The target is a dinitrogenase iron-molybdenum cofactor biosynthesis domain-containing protein from Desulfovibrionaceae, possibly represented here by a single domain. Its binding site was made mostly of loops, with a few helical residues, and mixed nonpolar patches with charged side chains.

Target sequence: MSHRLLIPLFNDDVAPRFDLATDVMLVKISSDNKLHERIIVLPQASADDLCALATSDNTHAVICGGIDDEHYQYLVWKGIKILDDVIGPVEKVLAAYKTGKLTAGINFHATPVSFS

Starting binder, a minibinder of 94 residues: MTKKEKQKEAAQEIVEIAVKLLKKENKKKPNELYEQYIEVLEKAREDLEKSGGNPSERLLISVKVHGSGTVYFLREDGVKSDDLEKIEKLIKKL

Predicted structure:
Amino acid sequence: MSHRLLIPLFNDDVAPRFDLATDVMLVKISSDNKLHERIIVLPQASADDLCALATSDNTHAVICGGIDDEHYQYLVWKGIKILDDVIGPVEKVLAAYKTGKLTAGINFHATPVSFS
Amino acid sequence: MTKKEKQKEAAQEIVEIAVKLLKKENKKKPNELYEQYIEVLEKAREDLEKSGGNPSERLLISVKVHGSGTVYFLREDGVKSDDLEKIEKLIKKL
Repeated sequence: MSHRLLIPLFNDDVAPRFDLATDVMLVKISSDNKLHERIIVLPQASADDLCALATSDNTHAVICGGIDDEHYQYLVWKGIKILDDVIGPVEKVLAAYKTGKLTAGINFHATPVSFS
Repeated sequence: MTKKEKQKEAAQEIVEIAVKLLKKENKKKPNELYEQYIEVLEKAREDLEKSGGNPSERLLISVKVHGSGTVYFLREDGVKSDDLEKIEKLIKKL
């Protein structure tokens, strides 16, 4: 089964702020698990426009950094999965998503921390 | 003190240290990534103050993630400070 992702970008990373991103990656994952990616550029940063894009593109999941509660709840209400507070290169994020290992609140730049 | 109250105090300290370091470095050389992190963390500061003794799990995760992101990016830019290790230790309390 194919489905679609929306990922706000900052350079090659997931954008730190959902509402400040102008570059957006739209990803289609085909039934054979191949990725088709394209990047669009918004004329200005707008969380409302990103939410509208997510709905019009039939987005299955949004993967993003920080997102305010209003827009988070809007996406939930629309039945769109949200994996928020994600930090790191989009390549690593997509690899984790494809294997079912991506969760909200992951920093792919973090050094593993041992507690003893 | 409750577990949530201890987590709030740790989160507040993470935010204070991270914003201080980011602002210091942003004054030396303006950096859009630092500015976005400062904005996220200052919003978290406000939300922590309004949370009473019961900050939401999403708020605590946001502080943890952006605190660790702050440490990573400042180290990549060559910043060396005991405060970076202090943030890492505080994150373990969340």

The binder initially met the target through its second and third helices. On helix 2, E32 and L33 lay against target F10, while L33, Q36 and Y37 gathered around target P16. Binder E39 and V40 met target R17. On helix 3, R58 paired with target D69 and D84, V65 rested on target I87 and G105, and S68, Y72 and F73 engaged the target loop bearing N107 and H109.

All structures and effects described here were computed, not measured, and may differ from real binding. Every mutation was made in the binder, and each mutant was compared with its parent, the best design at that point.

## E32F

Under the E32F mutation, interaction with the target was predicted to be disfavored. The parent's glutamate on helix 2 lay against target F10. A phenylalanine could in principle stack with that ring, but the mutant could not be placed reliably on the target, leaving no contacts to explain the loss.

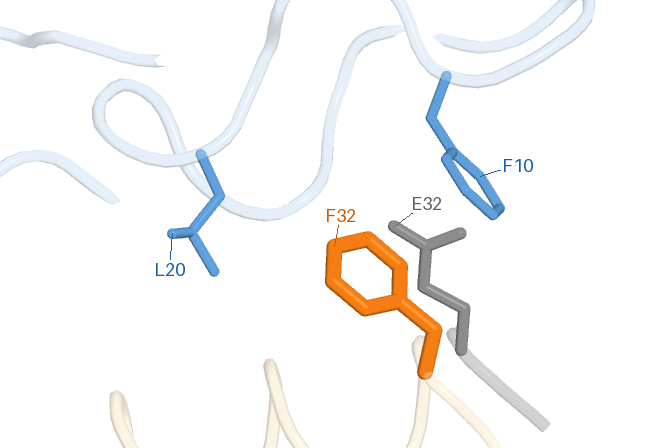
E32F near target F10 and L20, with the old side chain in gray, the new one in orange and target residues in blue. Only one of the repeated predictions is pictured each time, with dashes for its possible hydrogen bonds; a bond that most other predictions lack is treated as absent in the text.

## Q36S/V40R

Placed in the parent, Q36S/V40R seemed unfavorable to modelled binding. Binder Q36 had covered target P16 and L20, and binder V40 had leaned on target R17. The mutant's binding position was uncertain. Serine may have been too short to replace the glutamine, or the new arginine may have been repelled by R17.

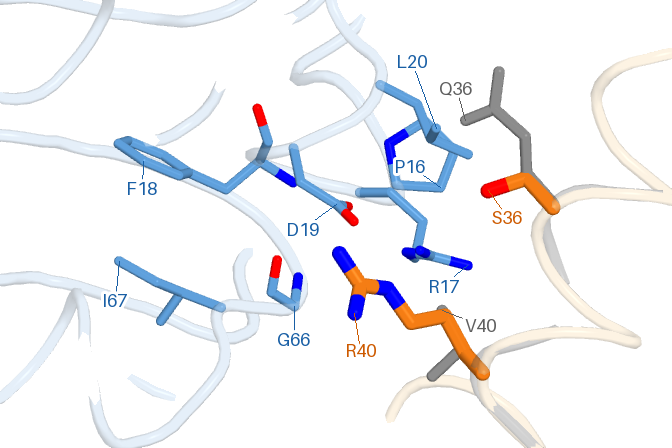
Q36S/V40R laid onto the parent's pose, beside target P16, R17, D19 and L20.

## E39D/S62D

Within the binding region, E39D/S62D was expected to work against binding. Binder E39 had formed a salt bridge with target R17, while S62 on helix 3 only grazed target D85. No dependable complex emerged. Putting a carboxylate beside D85 was a plausible cost, though its effect could not be separated from that of shortening residue 39.

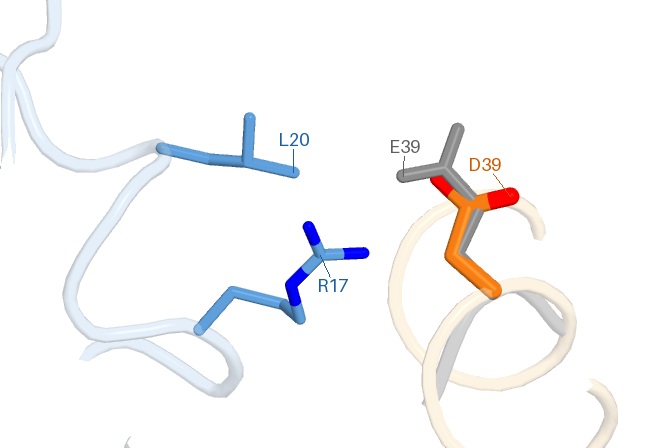
E39D laid onto the parent's pose, with target R17 and L20.

## Q36Y/V65L

The takeaway for Q36Y/V65L was that predicted binding deteriorated. Both mutations enlarged side chains already in contact, Q36 with target P16 and L20, and V65 with target I87 and G105. Crowding was possible at either spot, but the modelled arrangement was too doubtful to show it.

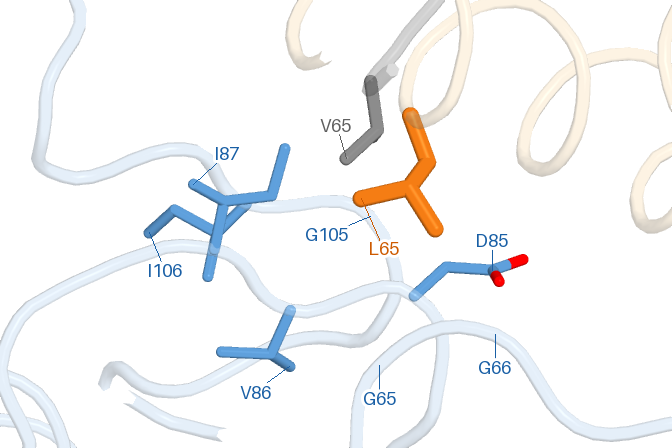
V65L among target D85, I87 and G105.

## E32V/R58E

With E32V/R58E made, the binder was predicted to bind worse. Binder R58 had formed salt bridges with target D69 and D84, hydrogen-bonded to the backbone of target I67 and rested against target Y72. Reversing its charge probably set acid against acid. However, the mutant had no trustworthy placement, and altering the contact between binder E32 and target F10 may also have mattered.

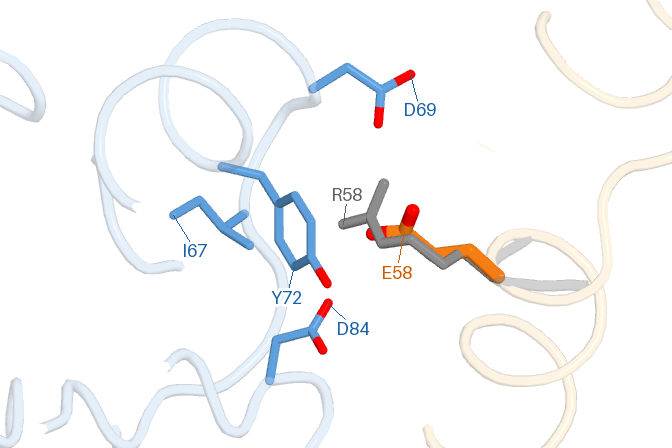
R58E laid onto the parent's pose, with target I67, D69, Y72 and D84.

## S68N/K92N

Under S68N/K92N, the computed interaction was disfavored. Binder S68 had hydrogen-bonded to target N107, whereas K92 on helix 4 merely brushed target V113. Asparagine can also form hydrogen bonds, but its longer reach may not have suited the serine's spacing. Without a reliable structure, neither mutation could be singled out.

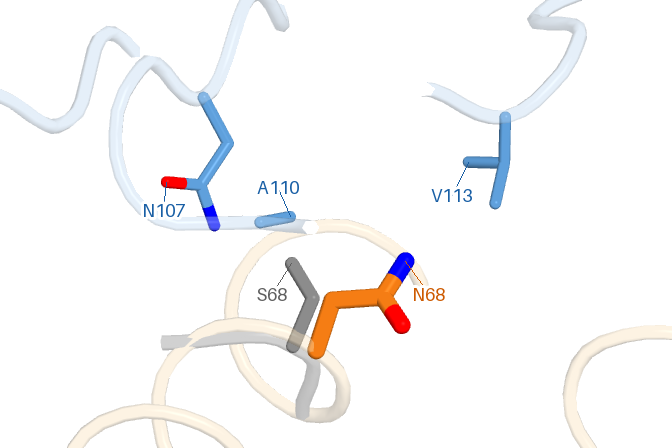
S68N beside target N107, A110 and V113.

## Y37V/G69K

Y37V/G69K appeared, in the prediction, to be unfavorable to binding. The ring of binder Y37 had spanned target P16 and I87, and binder G69 sat just within reach of target I87 and N107. The pair may have removed useful packing in one place and added bulk in another, although where the mutant would sit remained unclear.

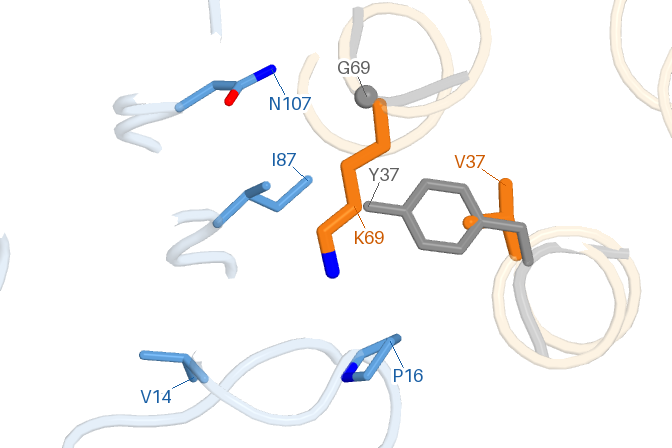
Y37V/G69K laid onto the parent's pose, with target P16, I87 and N107.

## Q36W

Q36W, within the interface, disfavored modelled binding. The glutamine had fitted against target P16 and L20, and with tryptophan no convincing complex formed. As a lone mutation, it suggested that these nonpolar neighbors did not make the position suitable for a large, rigid ring.

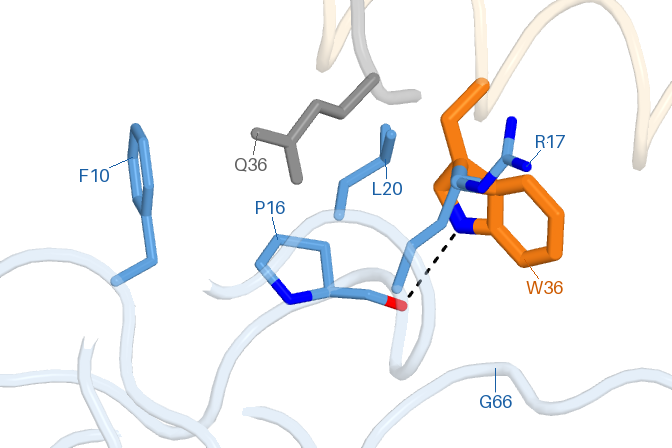
Q36W near target F10, P16, R17 and L20.

## V65L

For V65L alone, the upshot was a decline in predicted binding. Valine had sat against target I87 and G105, while the leucine mutant found no well-defined position. Packing against a glycine means lying close to the backbone, so there may have been little room for a longer side chain. This mutation could also have accounted for the Q36Y/V65L result.

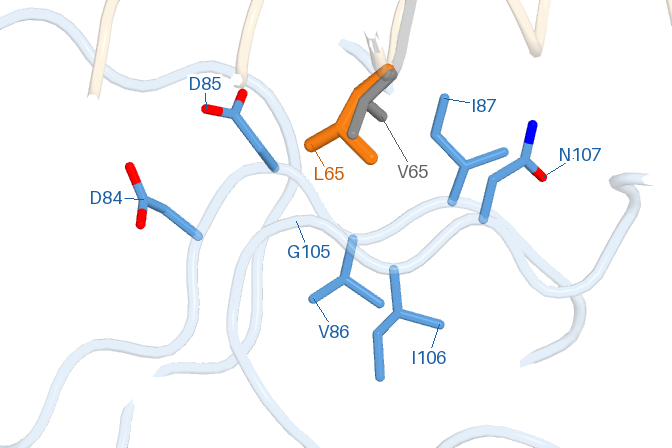
V65L laid onto the parent's pose, with target D85, I87 and G105.

## Q36K/F73R

Once Q36K/F73R was made, the binder was expected to bind less well. Binder Q36 had touched target P16 and L20, and binder F73 had lain against target H109. Lysine may have brought positive charge too near target R17, and arginine removed an aromatic partner for H109. The predicted complex was too uncertain to distinguish these explanations.

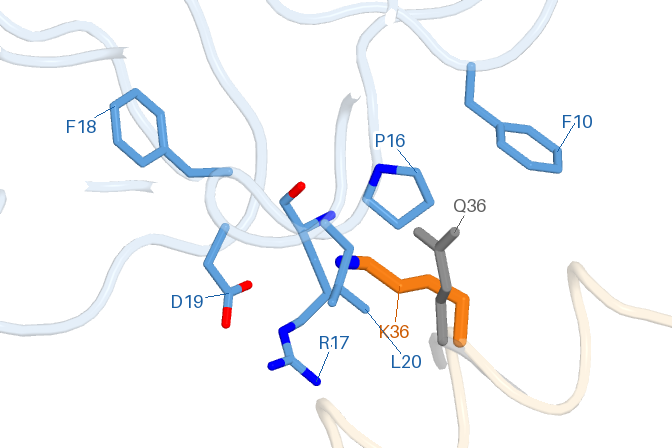
Q36K laid onto the parent's pose, near target P16, R17 and L20.

## Q36E/I61V

Under Q36E/I61V, interaction was again predicted to be disfavored. Glutamate kept roughly the shape of the glutamine that met target P16 and L20, but added a charge that may have been costly to bury. Binder I61 had only skimmed target D85 and G105. The mutant lacked a credible binding mode, so the cause stayed open.

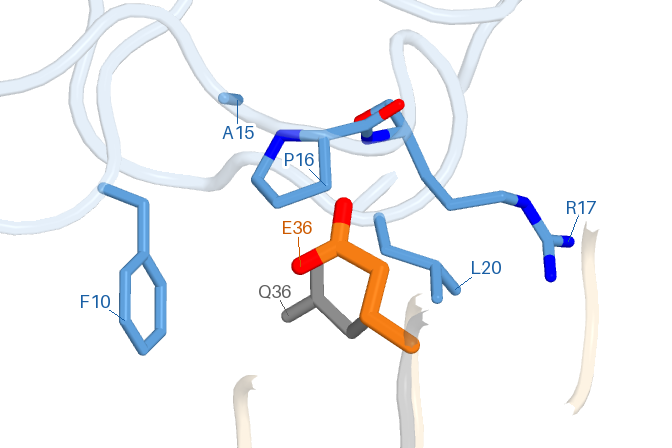
Q36E laid onto the parent's pose, near target F10, P16, R17 and L20.

## R58S

Introduced into the parent, R58S seemed detrimental to computed binding and left the binder's placement unresolved. Serine could neither supply the arginine's charge to target D69 and D84 nor match its reach toward target I67 and Y72. This implied that losing the arginine was costly even without a charge reversal. The starting design remained the parent.

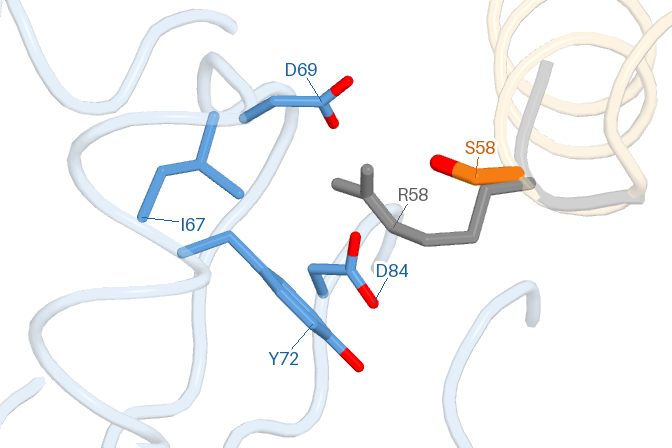
R58S laid onto the parent's pose, with target I67, D69, Y72 and D84.

## H66F

H66F, within the binding face of helix 3, strongly favored predicted binding, and the mutant became the parent. The histidine had made only glancing contact with target P16, G66, D85 and I87. Phenylalanine settled against P16, G66 and I87, probably because a wholly nonpolar ring suited this patch better than an imidazole whose nitrogens need polar partners.

Elsewhere, binder E39 gained packing against target R17, and binder S62 gained a hydrogen bond to target D85. Binder L33 left target P16, and R58 lost its hydrogen bond to the backbone of target I67, losses that were apparently affordable.

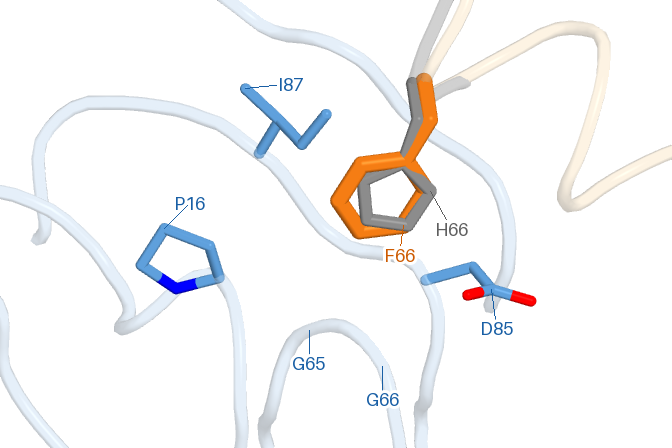
H66F among target P16, G65, G66, D85 and I87.

## E39D/I61T

The takeaway for E39D/I61T was that modelled binding improved, and both mutations were carried forward. Aspartate kept the salt bridge and packing with target R17, and threonine rested on target G105 as isoleucine had in the parent. These unchanged contacts did not explain the gain. E39D had earlier fared worse alongside S62D, but both its companion and its parent were different then.

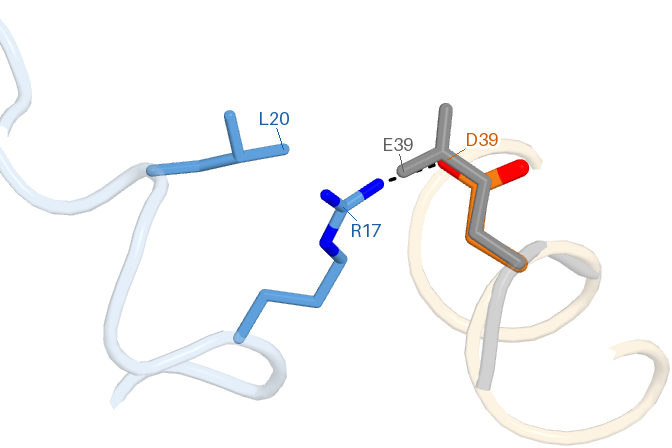
E39D beside target R17 and L20.

## K64R/F73H

With K64R/F73H made, the binder was predicted to bind better, and this mutant took over as parent. Binder K64 had held no lasting contact, whereas arginine hydrogen-bonded to the backbone of target G105. Histidine preserved the phenylalanine's packing against target H109, and binder Y37 lost touch with target I87. A guanidinium group is well suited to an exposed backbone carbonyl, so the new bond was a plausible contributor, though neither mutation was tested alone.

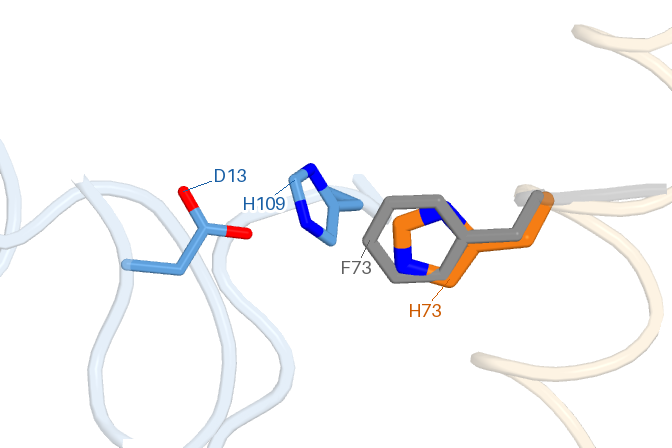
F73H with target D13 and H109.

## D39W/S62K

Under D39W/S62K, the computed interaction was favored, and the pair was kept. Tryptophan gave up the salt bridge with target R17 but still lay against it, as aromatic rings often do with arginine. Lysine replaced the serine's hydrogen bond to target D85 with a salt bridge and packing.

Binder F66 also came against D85, while binder V65 left it and V40 left R17. Positive charge at binder position 62 probably suited this acidic region, consistent with the earlier setback involving S62D, but the tryptophan's share was unknown.

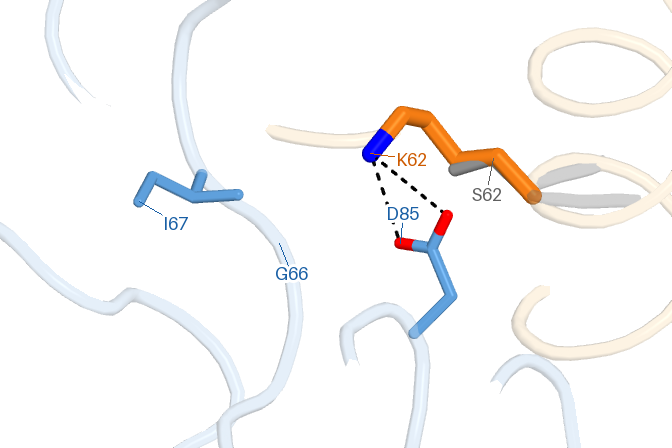
S62K near target G66, I67 and D85.

## W39E/K62S

Placed in the parent, W39E/K62S seemed unfavorable to predicted binding and was not retained. It restored the starting residues, bringing back the salt bridge to target R17 and the hydrogen bond to target D85. Binder V40 and V65 regained their packing on R17 and D85 respectively, and F66 drew away from D85. The tryptophan and lysine together appeared to be worth more than the recovered contacts.

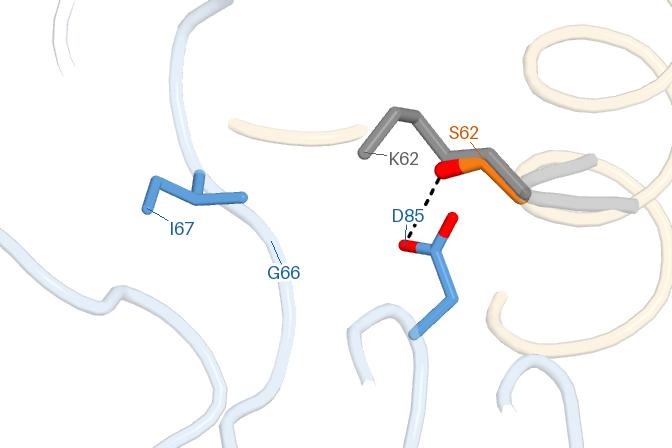
K62S near target G66, I67 and D85.

## R64Q/Y72L

Within the binding region, R64Q/Y72L heavily disfavored modelled binding, so the parent stood. Glutamine lost the arginine's hydrogen bond to the backbone of target G105 and found no steady partner. Leucine at binder position 72 still touched target H109 and also reached A110. The missing backbone bond was the most visible explanation, though removing the tyrosine ring may have contributed.

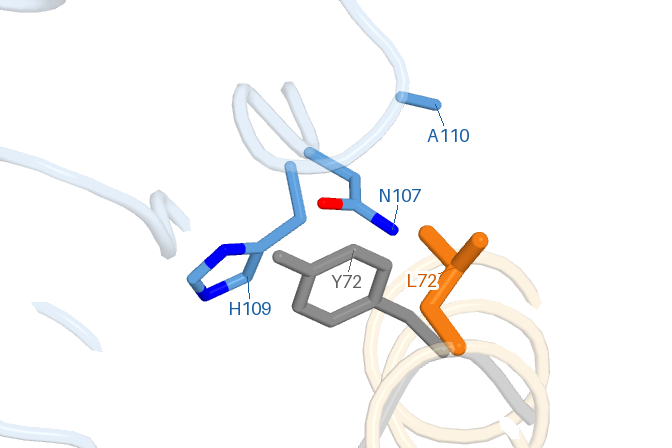
Y72L beside target N107, H109 and A110.

## K62R/Y72S

For K62R/Y72S, the upshot was that predicted binding held about steady, and the parent was retained. Arginine kept the lysine's contacts with target D85 and added a salt bridge to target D84, packing on G66 and a hydrogen bond to the I67 backbone. Serine stayed against target H109 and hydrogen-bonded to its backbone and to N107.

Binder Y37 regained target I87 and V65 regained target D85, while T61 left target G105 and F66 left D85. The richer polar network brought no clear benefit, perhaps because it cost more to strip of water or because the mutations offset each other.

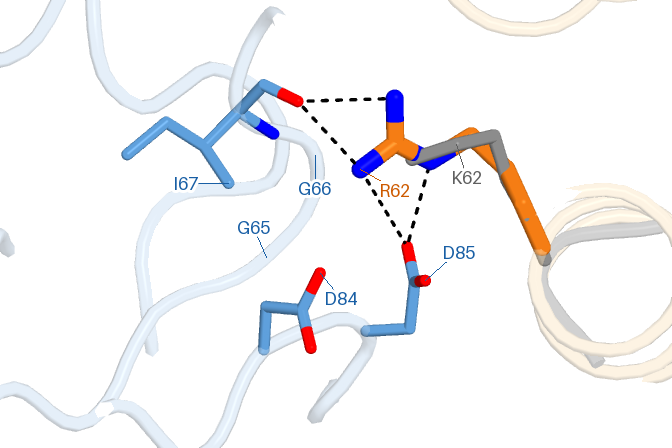
K62R among target G66, I67, D84 and D85.

## The final design and the site's preferences

The best design was the one produced by D39W/S62K. It differed from the start by E39W/I61T/S62K/K64R/H66F/F73H, was predicted to bind far better, and had a confidently modelled interface.

Final sequence: MTKKEKQKEAAQEIVEIAVKLLKKENKKKPNELYEQYIWVLEKAREDLEKSGGNPSERLLTKVRVFGSGTVYHLREDGVKSDDLEKIEKLIKKL

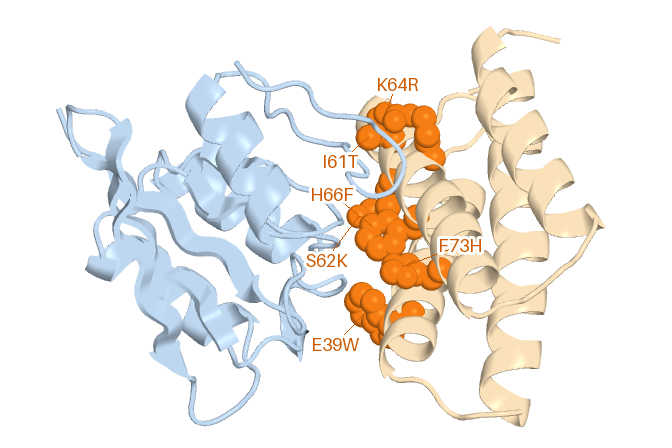
The whole final complex, with the target in pale blue, the binder in pale orange and side chains that differ from the start as orange spheres.

Most clearly, the predictions favored a nonpolar ring at binder position 66, against target P16, G66 and I87. H66F was the only gain traced to a single mutation. Around it, they favored long basic side chains on helix 3: R58 for target D69 and D84, K62 for target D85, and R64 for the backbone of target G105. The evidence for positions 62 and 64 came from paired mutations.

The favored binder also kept a compact V65 against target I87 and G105, a small polar S68 for target N107, and a neutral Q36 along target P16, R17 and L20. Binder E32 and L33 stayed on target F10, and Y37 on target P16. Position 39 did not need an acid to engage target R17, and Y72 and H73 of the binder covered target H109, with some room for substitution.

The predictions argued against shortening R58 to serine, lengthening V65 to leucine or putting tryptophan at 36. Less directly, they discouraged acids at 58 or 62 and the loss of R64. Apart from that last point, these warnings came from the starting design and were not retested with F66 in place.